Researcher: The target is an Hpt domain-containing protein from Planctomycetota, possibly just one domain of it: MPVPPNTPGPQSQQSPIVSEFASDPDMAELVALFVQEMPARLASLKASWQSQELSEVQRLAHQIKGASGGYGFSQVGSAAAALEKSLIALSEGSSRSSTDELRSKFDELISLCQRVRT

The starting nanobody is: QVQLQESGGGLVQAGGSLRLSCAKSGRDESIVMMGWFRQAPGKEREFVAAILMLGGRGNYADSVKGRFTILRDKGMNTAYLQMNSLEPEDTAVYYCAAVVLDSRSGSAEIFWGQGTQVTVSS

Predicted complex (target, then binder):
């Protein structure tokens, strides 16, 4: 089998993230469903962020937090929780998180979500 | 300790219906997913249906799509499996499962019920 001809760009050097349930045969089908659904969740997150619909970004992060926890992707869940927490605090007027800080948390969540594999 | 109690199993003729219930009790931990698995004699346990407690979407094994529906209670401690158009091949012990996030570590842990028998006769 031929080896790929070169090292791809920076975003393709990231290692995969597998479920904490990866070795549990009972959970295999559910883990696979979560991974299969991730591209749609990413597309929705990116679209909502680009449109500055921060309440929708908060709702989507909440859903990713729950699903990631349910299927054993705790690193993804933590990043989703961090973003959600910042957005809740901003909406309540209890935080002055900068746009850069929110962007950093958003970018981290996107990066992790892109890496999930079965 | 999280405990799961199944109910609603029994004997039913082919074409019939049953509703299974699974109630969580014990420590007040966050359930993030509840689901149903089954094991027929001589077979490995297989996934049937699962629902995320946030977001509410059900996921189903291909063999039960269109016939089974998983539902959750608003209280987030009970899941139901409505089983319609039952076939003899659905005969199995049905197990409830719940995934709980550990409040300290944030890691997920799965808990299992003791199972309830469903028998579908011709």
């Amino acid at each position: 089998m031929p080896v790929p001809p070169n090292t791809p760009g920076p975003q393709s050097q990231q290692s995969p993230i597998v479920s904490e349930f990866a070795s549990d045969p009972d959970m295999a089908e559910l883990v696979a469903l979560f991974v299969q659904e991730m591209p749609a969740r990413l597309a929705s997150l990116k679209a909502s962020w680009q449109s500055q619909e921060l309440s929708e970004v908060q709702r989507l992060a909440h859903q990713i937090k729950g699903a990631s926890g349910g299927y054993g992707f705790s690193q993804v869940g933590s990043a989703a929780a961090a973003l959600e927490k910042s957005l809740i605090a901003l909406s309540e007027g209890s935080s002055r998180s900068s746009t850069d800080e929110l962007r950093s948390k958003f970018d981290e969540l996107i990066s992790l979500c892109q890496r999930v594999r079965t | 300790q999280v405990q799961l109690q199944e109910s609603g199993g029994g004997l039913v003729q082919a074409g019939g219906s049953l509703r299974l219930s699974c109630a969580k009790s014990g420590r007040d931990e966050s359930i993030v997913m509840m689901g149903w698995f089954r094991q027929a004699p001589g077979k490995e346990r297989e996934f049937v249906a699962a629902i995320l407690m946030l977001g509410g979407r059900g996921n189903y094994a291909d063999s039960v799509k269109g016939r089974f529906t998983i539902l959750r209670d608003k209280g987030m401690n009970t899941a139901y499996l409505q089983m319609n158009s039952l076939e003899p091949e659905d005969t199995a012990v049905y197990y409830c499962a719940a995934v709980v996030l550990d409040s300290r570590s944030g890691s997920a842990e799965i808990f299992w019920g003791q199972g309830t028998q469903v028998t579908v006769s011709s």

Where do they meet?

Modeller: At a mostly helical site. Target Phe21, Met27, Leu30 and Tyr71 offer hydrophobic surface beside target Gly66, Gly69 and Gly70, while target Glu20, Asp26, Glu29 and Glu37 add negative charge. The binder uses all three CDR loops and some framework. Numbering is sequential along each chain. Every structure and outcome here is computed, with no measurements involved.

Researcher: Would I regret ordering p.Ala50Tyr?

Modeller: Probably; predicted binding gets far worse. Binder Ala50 in CDR2 rests against target Leu30, and with tyrosine no reliable complex emerges. The ring likely has no room.

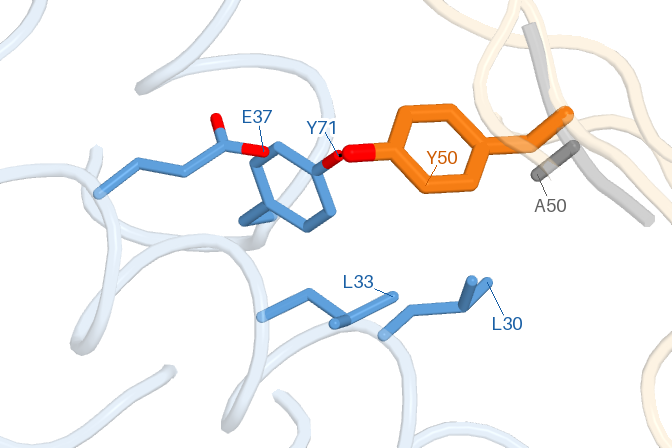
The p.Ala50Tyr swap, with the old side chain gray, the new one orange, and target Leu30, Leu33, Glu37 and Tyr71 blue. Each close-up shows one of several predicted models, with close polar atoms joined by dashes; some don't hold up in repeat predictions, and the text doesn't count them.

Researcher: Does p.Glu109Lys make the association less stable?

Modeller: No, it is predicted to become more stable, and this is now the working design. Either CDR3 residue only grazes target Phe21, so contacts don't explain the gain. Positive charge may simply suit this acidic site.

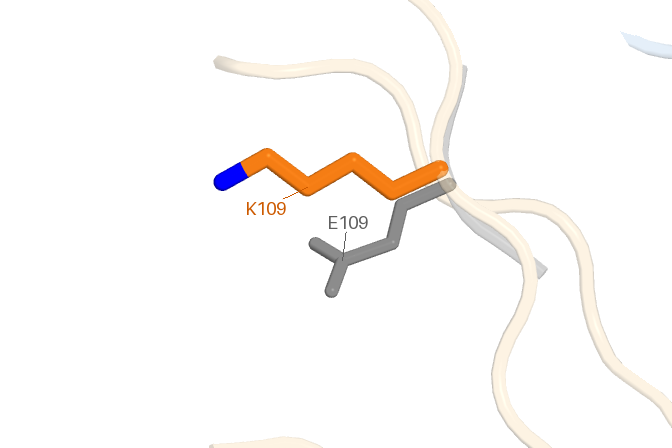
The p.Glu109Lys swap, with no target residue near enough to draw.

Researcher: Would p.Arg57Phe+p.Leu101Arg+p.Ser107Leu bind more weakly or more strongly than the working design?

Modeller: Far more weakly, by prediction. In CDR2, binder Arg57 gives up its salt bridge to target Glu37. In CDR3, Arg101 loses leucine's packing on target Gly69, although Leu107 settles against target Glu20. Binder Met33 also leaves target Met27. No single swap can be blamed.

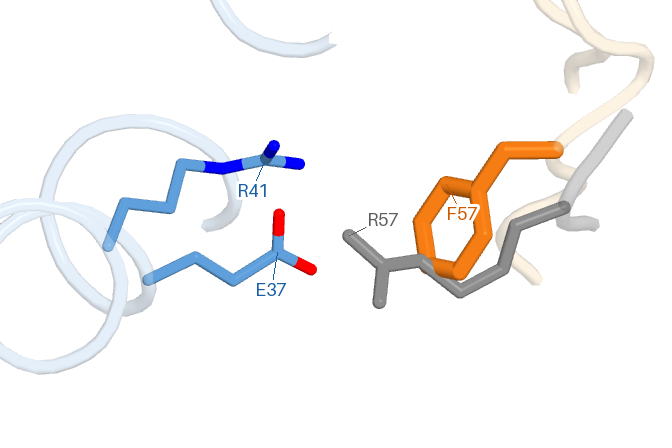
The p.Arg57Phe swap with target Glu37 and Arg41.

Researcher: Does p.Asn59Val+p.Ile110Val cost us anything?

Modeller: Yes, much predicted binding is lost. Binder Asn59 in CDR2 lies against target Leu33 and hydrogen-bonds to target Tyr71; valine does neither. Binder Val110 in CDR3 still meets target Phe21 and Met27, but binder Met33 and Leu52 lose target Met27 and Tyr71, respectively. The missing hydrogen bond plausibly contributes.

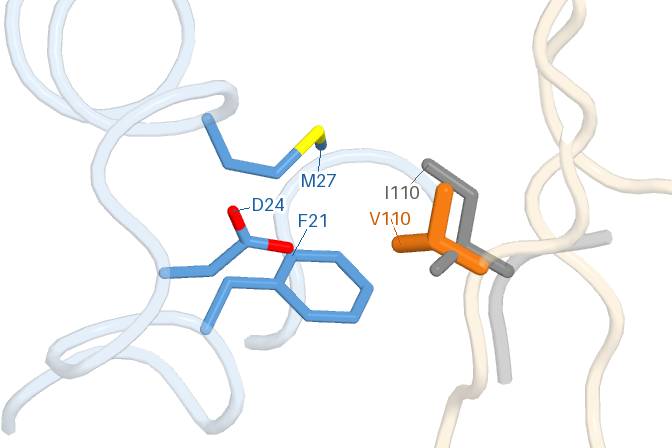
The p.Ile110Val swap with target Phe21, Asp24 and Met27.

Researcher: Is p.Leu52Phe+p.Lys109Met an order I'd regret?

Modeller: Probably; expected binding is far worse, and the candidate has no dependable placement. Binder Leu52 in CDR2 normally fits against target Ala67 and Tyr71, where a ring may be too bulky. Methionine also removes the possibly helpful charge at binder position 109.

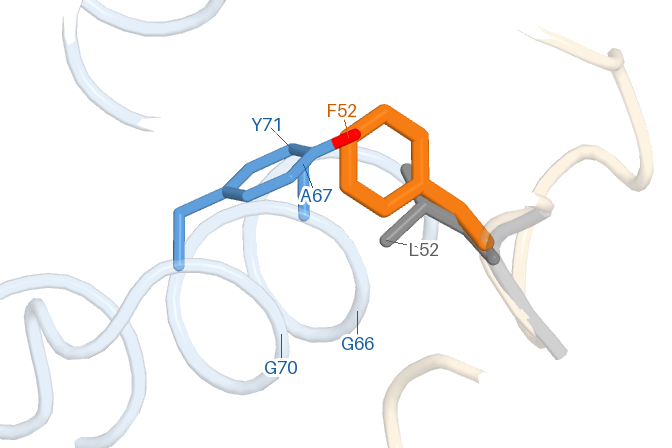
The p.Leu52Phe swap, overlaid on the earlier design's pose, with target Gly66, Ala67, Gly70 and Tyr71.

Researcher: Does p.Leu52Phe+p.Val99Ile destabilize the association?

Modeller: Yes, it is modelled as far less stable, with no convincing arrangement. Binder Val99 in CDR3 sits against target Phe21 and Gly70, where an extra carbon might crowd it. Binder Phe52 is present again, though, so isoleucine's own effect is unknown.

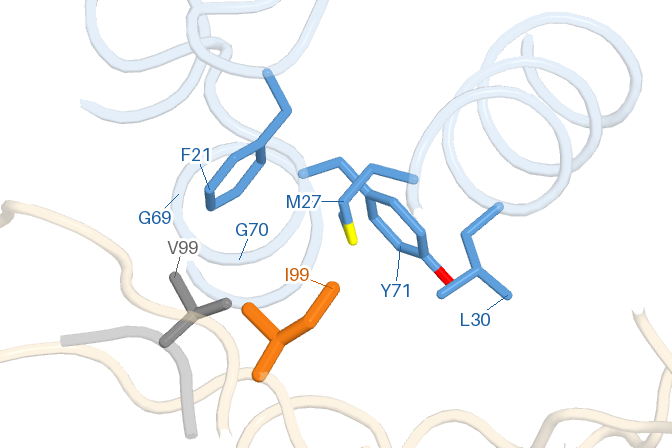
The p.Val99Ile swap with target Phe21, Met27, Leu30, Gly69, Gly70 and Tyr71.

Researcher: Would p.Leu54Asp+p.Arg57Ile+p.Ser107Arg be weaker or stronger?

Modeller: Probably neither; predicted binding is roughly equal, so the working design stays. Binder position 54 in CDR2 trades packing on target His62 and Gly66 for a hydrogen bond to that histidine. Binder Ile57 loses the bridge to target Glu37 but avoids the like charge of target Arg41, while binder Arg107 leans on target Glu20. Gains and losses may cancel.

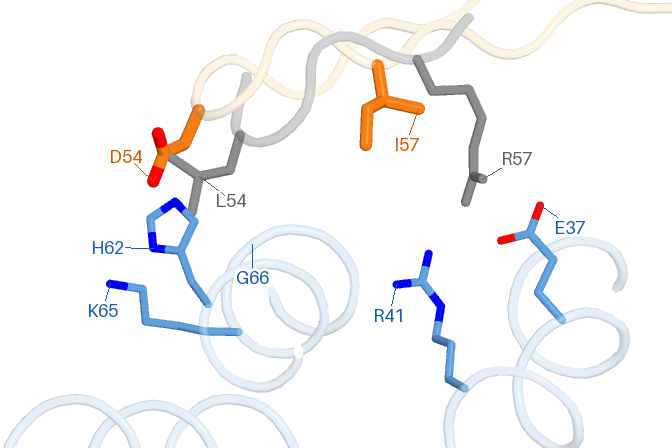
The p.Leu54Asp+p.Arg57Ile swaps with target Glu37, Arg41, His62, Lys65 and Gly66.

Researcher: Is there a binding cost to p.Arg57Gln+p.Asn59Phe+p.Ala108Pro?

Modeller: Yes, a large predicted one. Binder Ala108 in CDR3 makes a backbone hydrogen bond to target Glu20, which disappears with proline, perhaps because proline lacks an amide hydrogen. Binder Gln57 loses the salt bridge, and binder Phe59 touches target Leu33, Glu37 and Tyr71 without asparagine's hydrogen bond. Binder Met33, Leu52 and Leu54 all lose some packing, suggesting a wider disturbance.

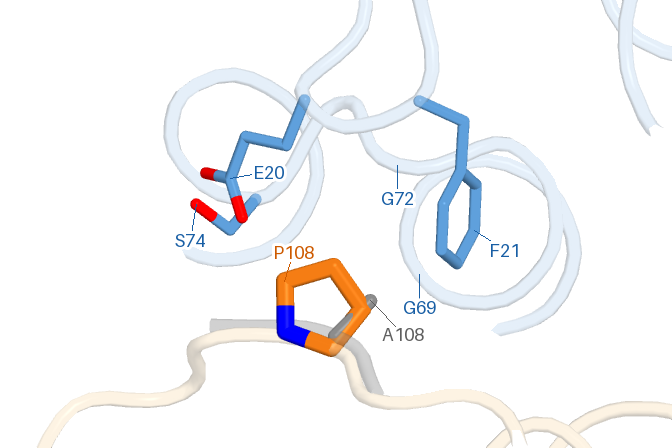
The p.Ala108Pro swap with target Glu20, Phe21, Gly69, Gly72 and Ser74.

Researcher: Would I regret ordering p.Gly106Glu+p.Ser107Asp+p.Ala108Leu?

Modeller: Probably; computed binding is far worse, leaving no trustworthy structure. Binder positions 106 and 107 previously just brush the target, while binder Ala108 nestles against target Phe21. The new acids might repel target Glu20, or leucine might not fit.

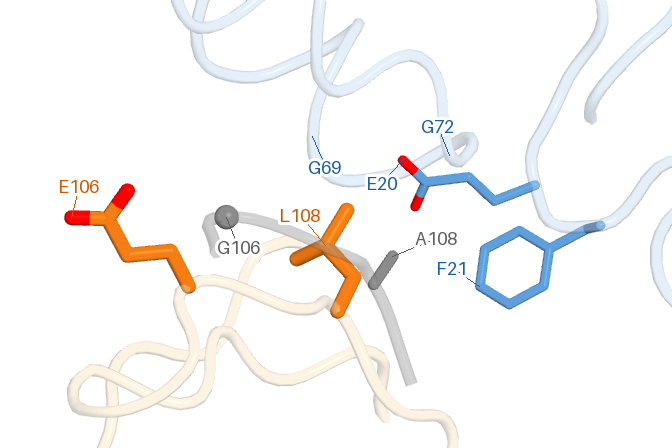
The p.Gly106Glu+p.Ala108Leu swaps, overlaid on the earlier design's pose, with target Glu20, Phe21, Gly69 and Gly72.

Researcher: Does p.Ser107Lys+p.Ile110Leu make the complex less stable?

Modeller: No, predicted stability rises, and both swaps join the working design. Binder Lys107 lies against target Glu20, which serine hardly reaches, and binder Leu110 keeps target Phe21 and Met27. Binder Leu52 and Leu54 gain target Gly66 and Lys65, respectively. Complementary charge, better seating or both could be responsible.

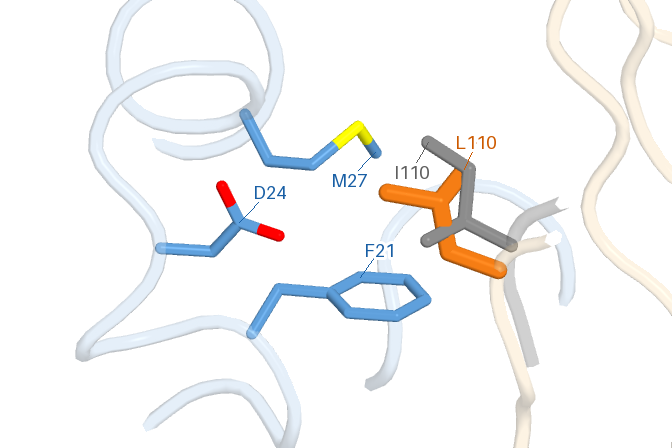
The p.Ile110Leu swap with target Phe21, Asp24 and Met27.

Researcher: Would p.Val32Tyr+p.Gly55Asp+p.Ala108Ser weaken or strengthen binding?

Modeller: Most likely strengthen it, the predictions say, so all three carry forward. Binder Ser108 keeps alanine's contacts and adds a hydrogen bond to the backbone of target Gly69. In CDR1, Tyr32 covers target Gly69 and Gly70 as valine does; glycines expose backbone that can suit a flat ring. Binder Asp55 in CDR2 only skims target Gln63, and binder Leu52 loses target Gly66. The new bond may help, but its effect isn't isolated.

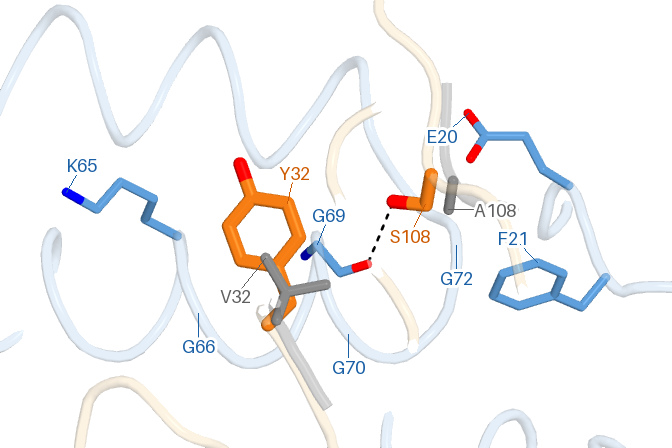
The p.Val32Tyr+p.Ala108Ser swaps with target Glu20, Phe21, Lys65, Gly66, Gly69, Gly70 and Gly72.

Researcher: Does p.Leu52Trp cost us any binding?

Modeller: Yes, the predicted loss is large. Tryptophan keeps target Ala67 and Tyr71 and adds target Gly66. However, binder Met33 loses target Met27 and Gly70, and binder Phe47 loses target Glu29. The bigger side chain seems to prop the surfaces apart, consistent with both Phe52 candidates.

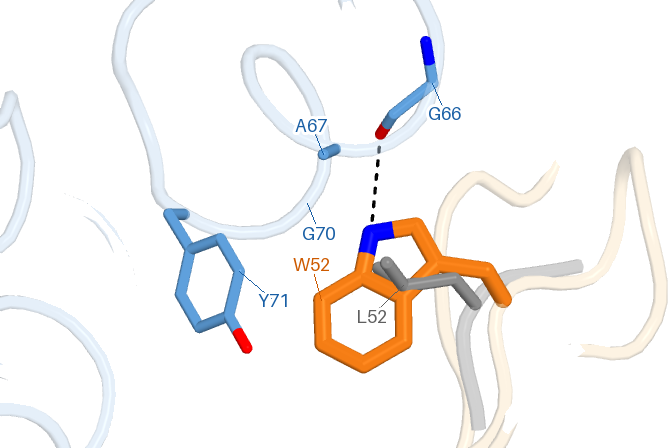
The p.Leu52Trp swap with target Gly66, Ala67, Gly70 and Tyr71.

Researcher: Is p.Lys109Arg something I'd regret ordering?

Modeller: Not really; predicted binding is about the same, and lysine stays. Both make only glancing contact with target Phe21, and their shared charge may be what counts. A new backbone hydrogen bond between binder Gly106 and target Ser74 brings no evident benefit.

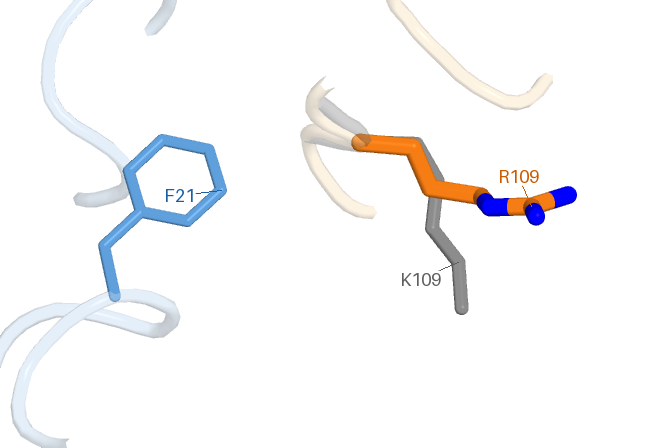
The p.Lys109Arg swap with target Phe21.

Researcher: Does p.Asn59Val+p.Val99Tyr+p.Ser108Leu make the association less stable?

Modeller: Yes, far less in the prediction, which finds no credible pose. The swaps remove the side chains that hydrogen-bond to target Tyr71 and Gly69, and add bulk beside target Phe21. Lost bonds and crowding are both plausible causes.

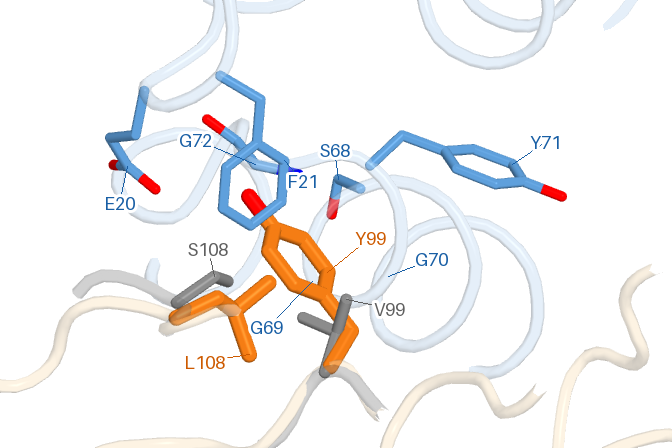
The p.Val99Tyr+p.Ser108Leu swaps, overlaid on the earlier design's pose, with target residues including Glu20, Phe21, Gly69, Gly70 and Tyr71.

Researcher: Would p.Asn59Val+p.Val99Leu+p.Leu110Phe be weaker or stronger?

Modeller: It is expected to be far weaker, and its pose is too uncertain to read. Binder Val99 and Leu110 share target Phe21, so enlarging both may overfill that space. Yet every candidate with binder Val59 fares badly, so that swap could also explain it.

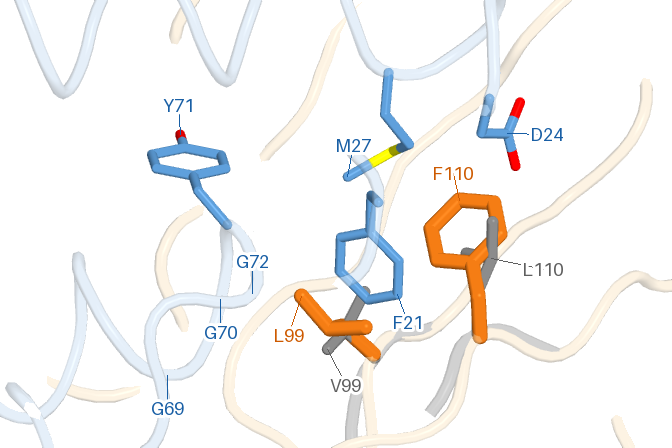
The p.Val99Leu+p.Leu110Phe swaps, overlaid on the earlier design's pose, with target residues including Phe21, Asp24, Met27 and Gly70.

Researcher: Does p.Gly58Ala+p.Ser103Ala cost anything?

Modeller: No, predicted binding holds about level, and the working design is unchanged. Neither position 58 in CDR2 nor 103 in CDR3 steadily touches the target, before or after, which probably explains the tolerance.

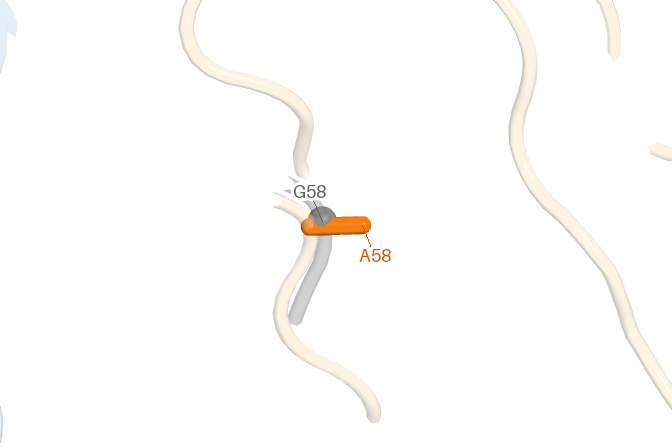
The p.Gly58Ala swap, with no target residue near enough to draw.

Researcher: Would I regret p.Leu54Val+p.Arg57Lys?

Modeller: Not really; modelled binding is much the same, and neither swap is kept. Binder Val54 retains target His62 and Gly66 but loses target Lys65. Binder Lys57 preserves the bridge to target Glu37 without sitting close to target Arg41. These small differences may offset each other.

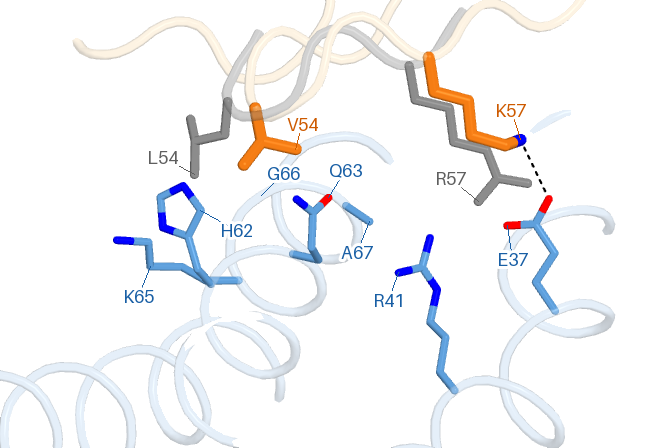
The p.Leu54Val+p.Arg57Lys swaps with target residues including Glu37, Arg41, His62, Lys65 and Gly66.

Researcher: Which design comes out best overall?

Modeller: The one carrying p.Val32Tyr+p.Gly55Asp+p.Ser107Lys+p.Ala108Ser+p.Glu109Lys+p.Ile110Leu. It is predicted to bind far better than the start, with a confidently modelled interface. Its sequence is: QVQLQESGGGLVQAGGSLRLSCAKSGRDESIYMMGWFRQAPGKEREFVAAILMLDGRGNYADSVKGRFTILRDKGMNTAYLQMNSLEPEDTAVYYCAAVVLDSRSGKSKLFWGQGTQVTVSS

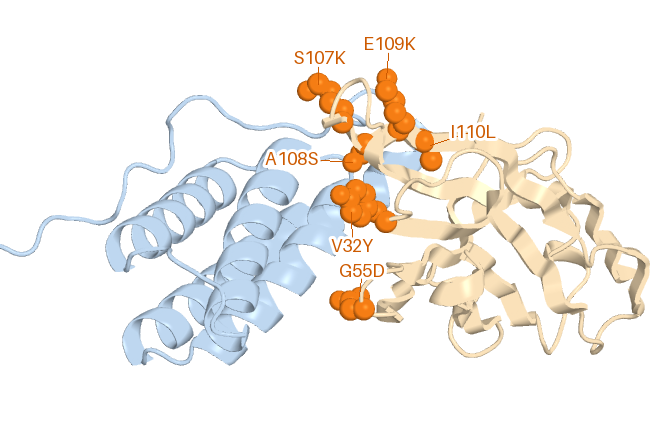
The whole final complex, with the target pale blue, the binder pale orange and side chains that differ from the start as orange spheres.

Researcher: So what does this target want from a binder?

Modeller: The predictions favor a snug core of modest hydrophobic side chains: binder Ala50 on target Leu30, binder Leu52 on target Ala67 and Tyr71, and binder Met33, Val99 and Leu110 across target Phe21, Met27 and Gly70. The binder's framework supports this, with its Phe37, Arg45 and Trp112 around target Asp26 and its Phe47 on target Glu29 and Leu30.

Around that core, they favor small hydrogen-bonding residues, binder Asn59 and Ser108, and positive charge at binder positions 107 and 109, though of these only 109 is changed alone. Binder position 32 accepts a ring over the target's glycines, and binder positions 54 and 57 allow some variety.

They disfavor large aromatics at binder positions 50 and 52. Less certainly, since the evidence comes from combined swaps, they argue against replacing binder Asn59, enlarging binder Val99, putting leucine or proline at 108, or adding acids to CDR3. Every candidate seen to pull binder Met33 off target Met27 has far worse predicted binding, even when it gains contacts elsewhere.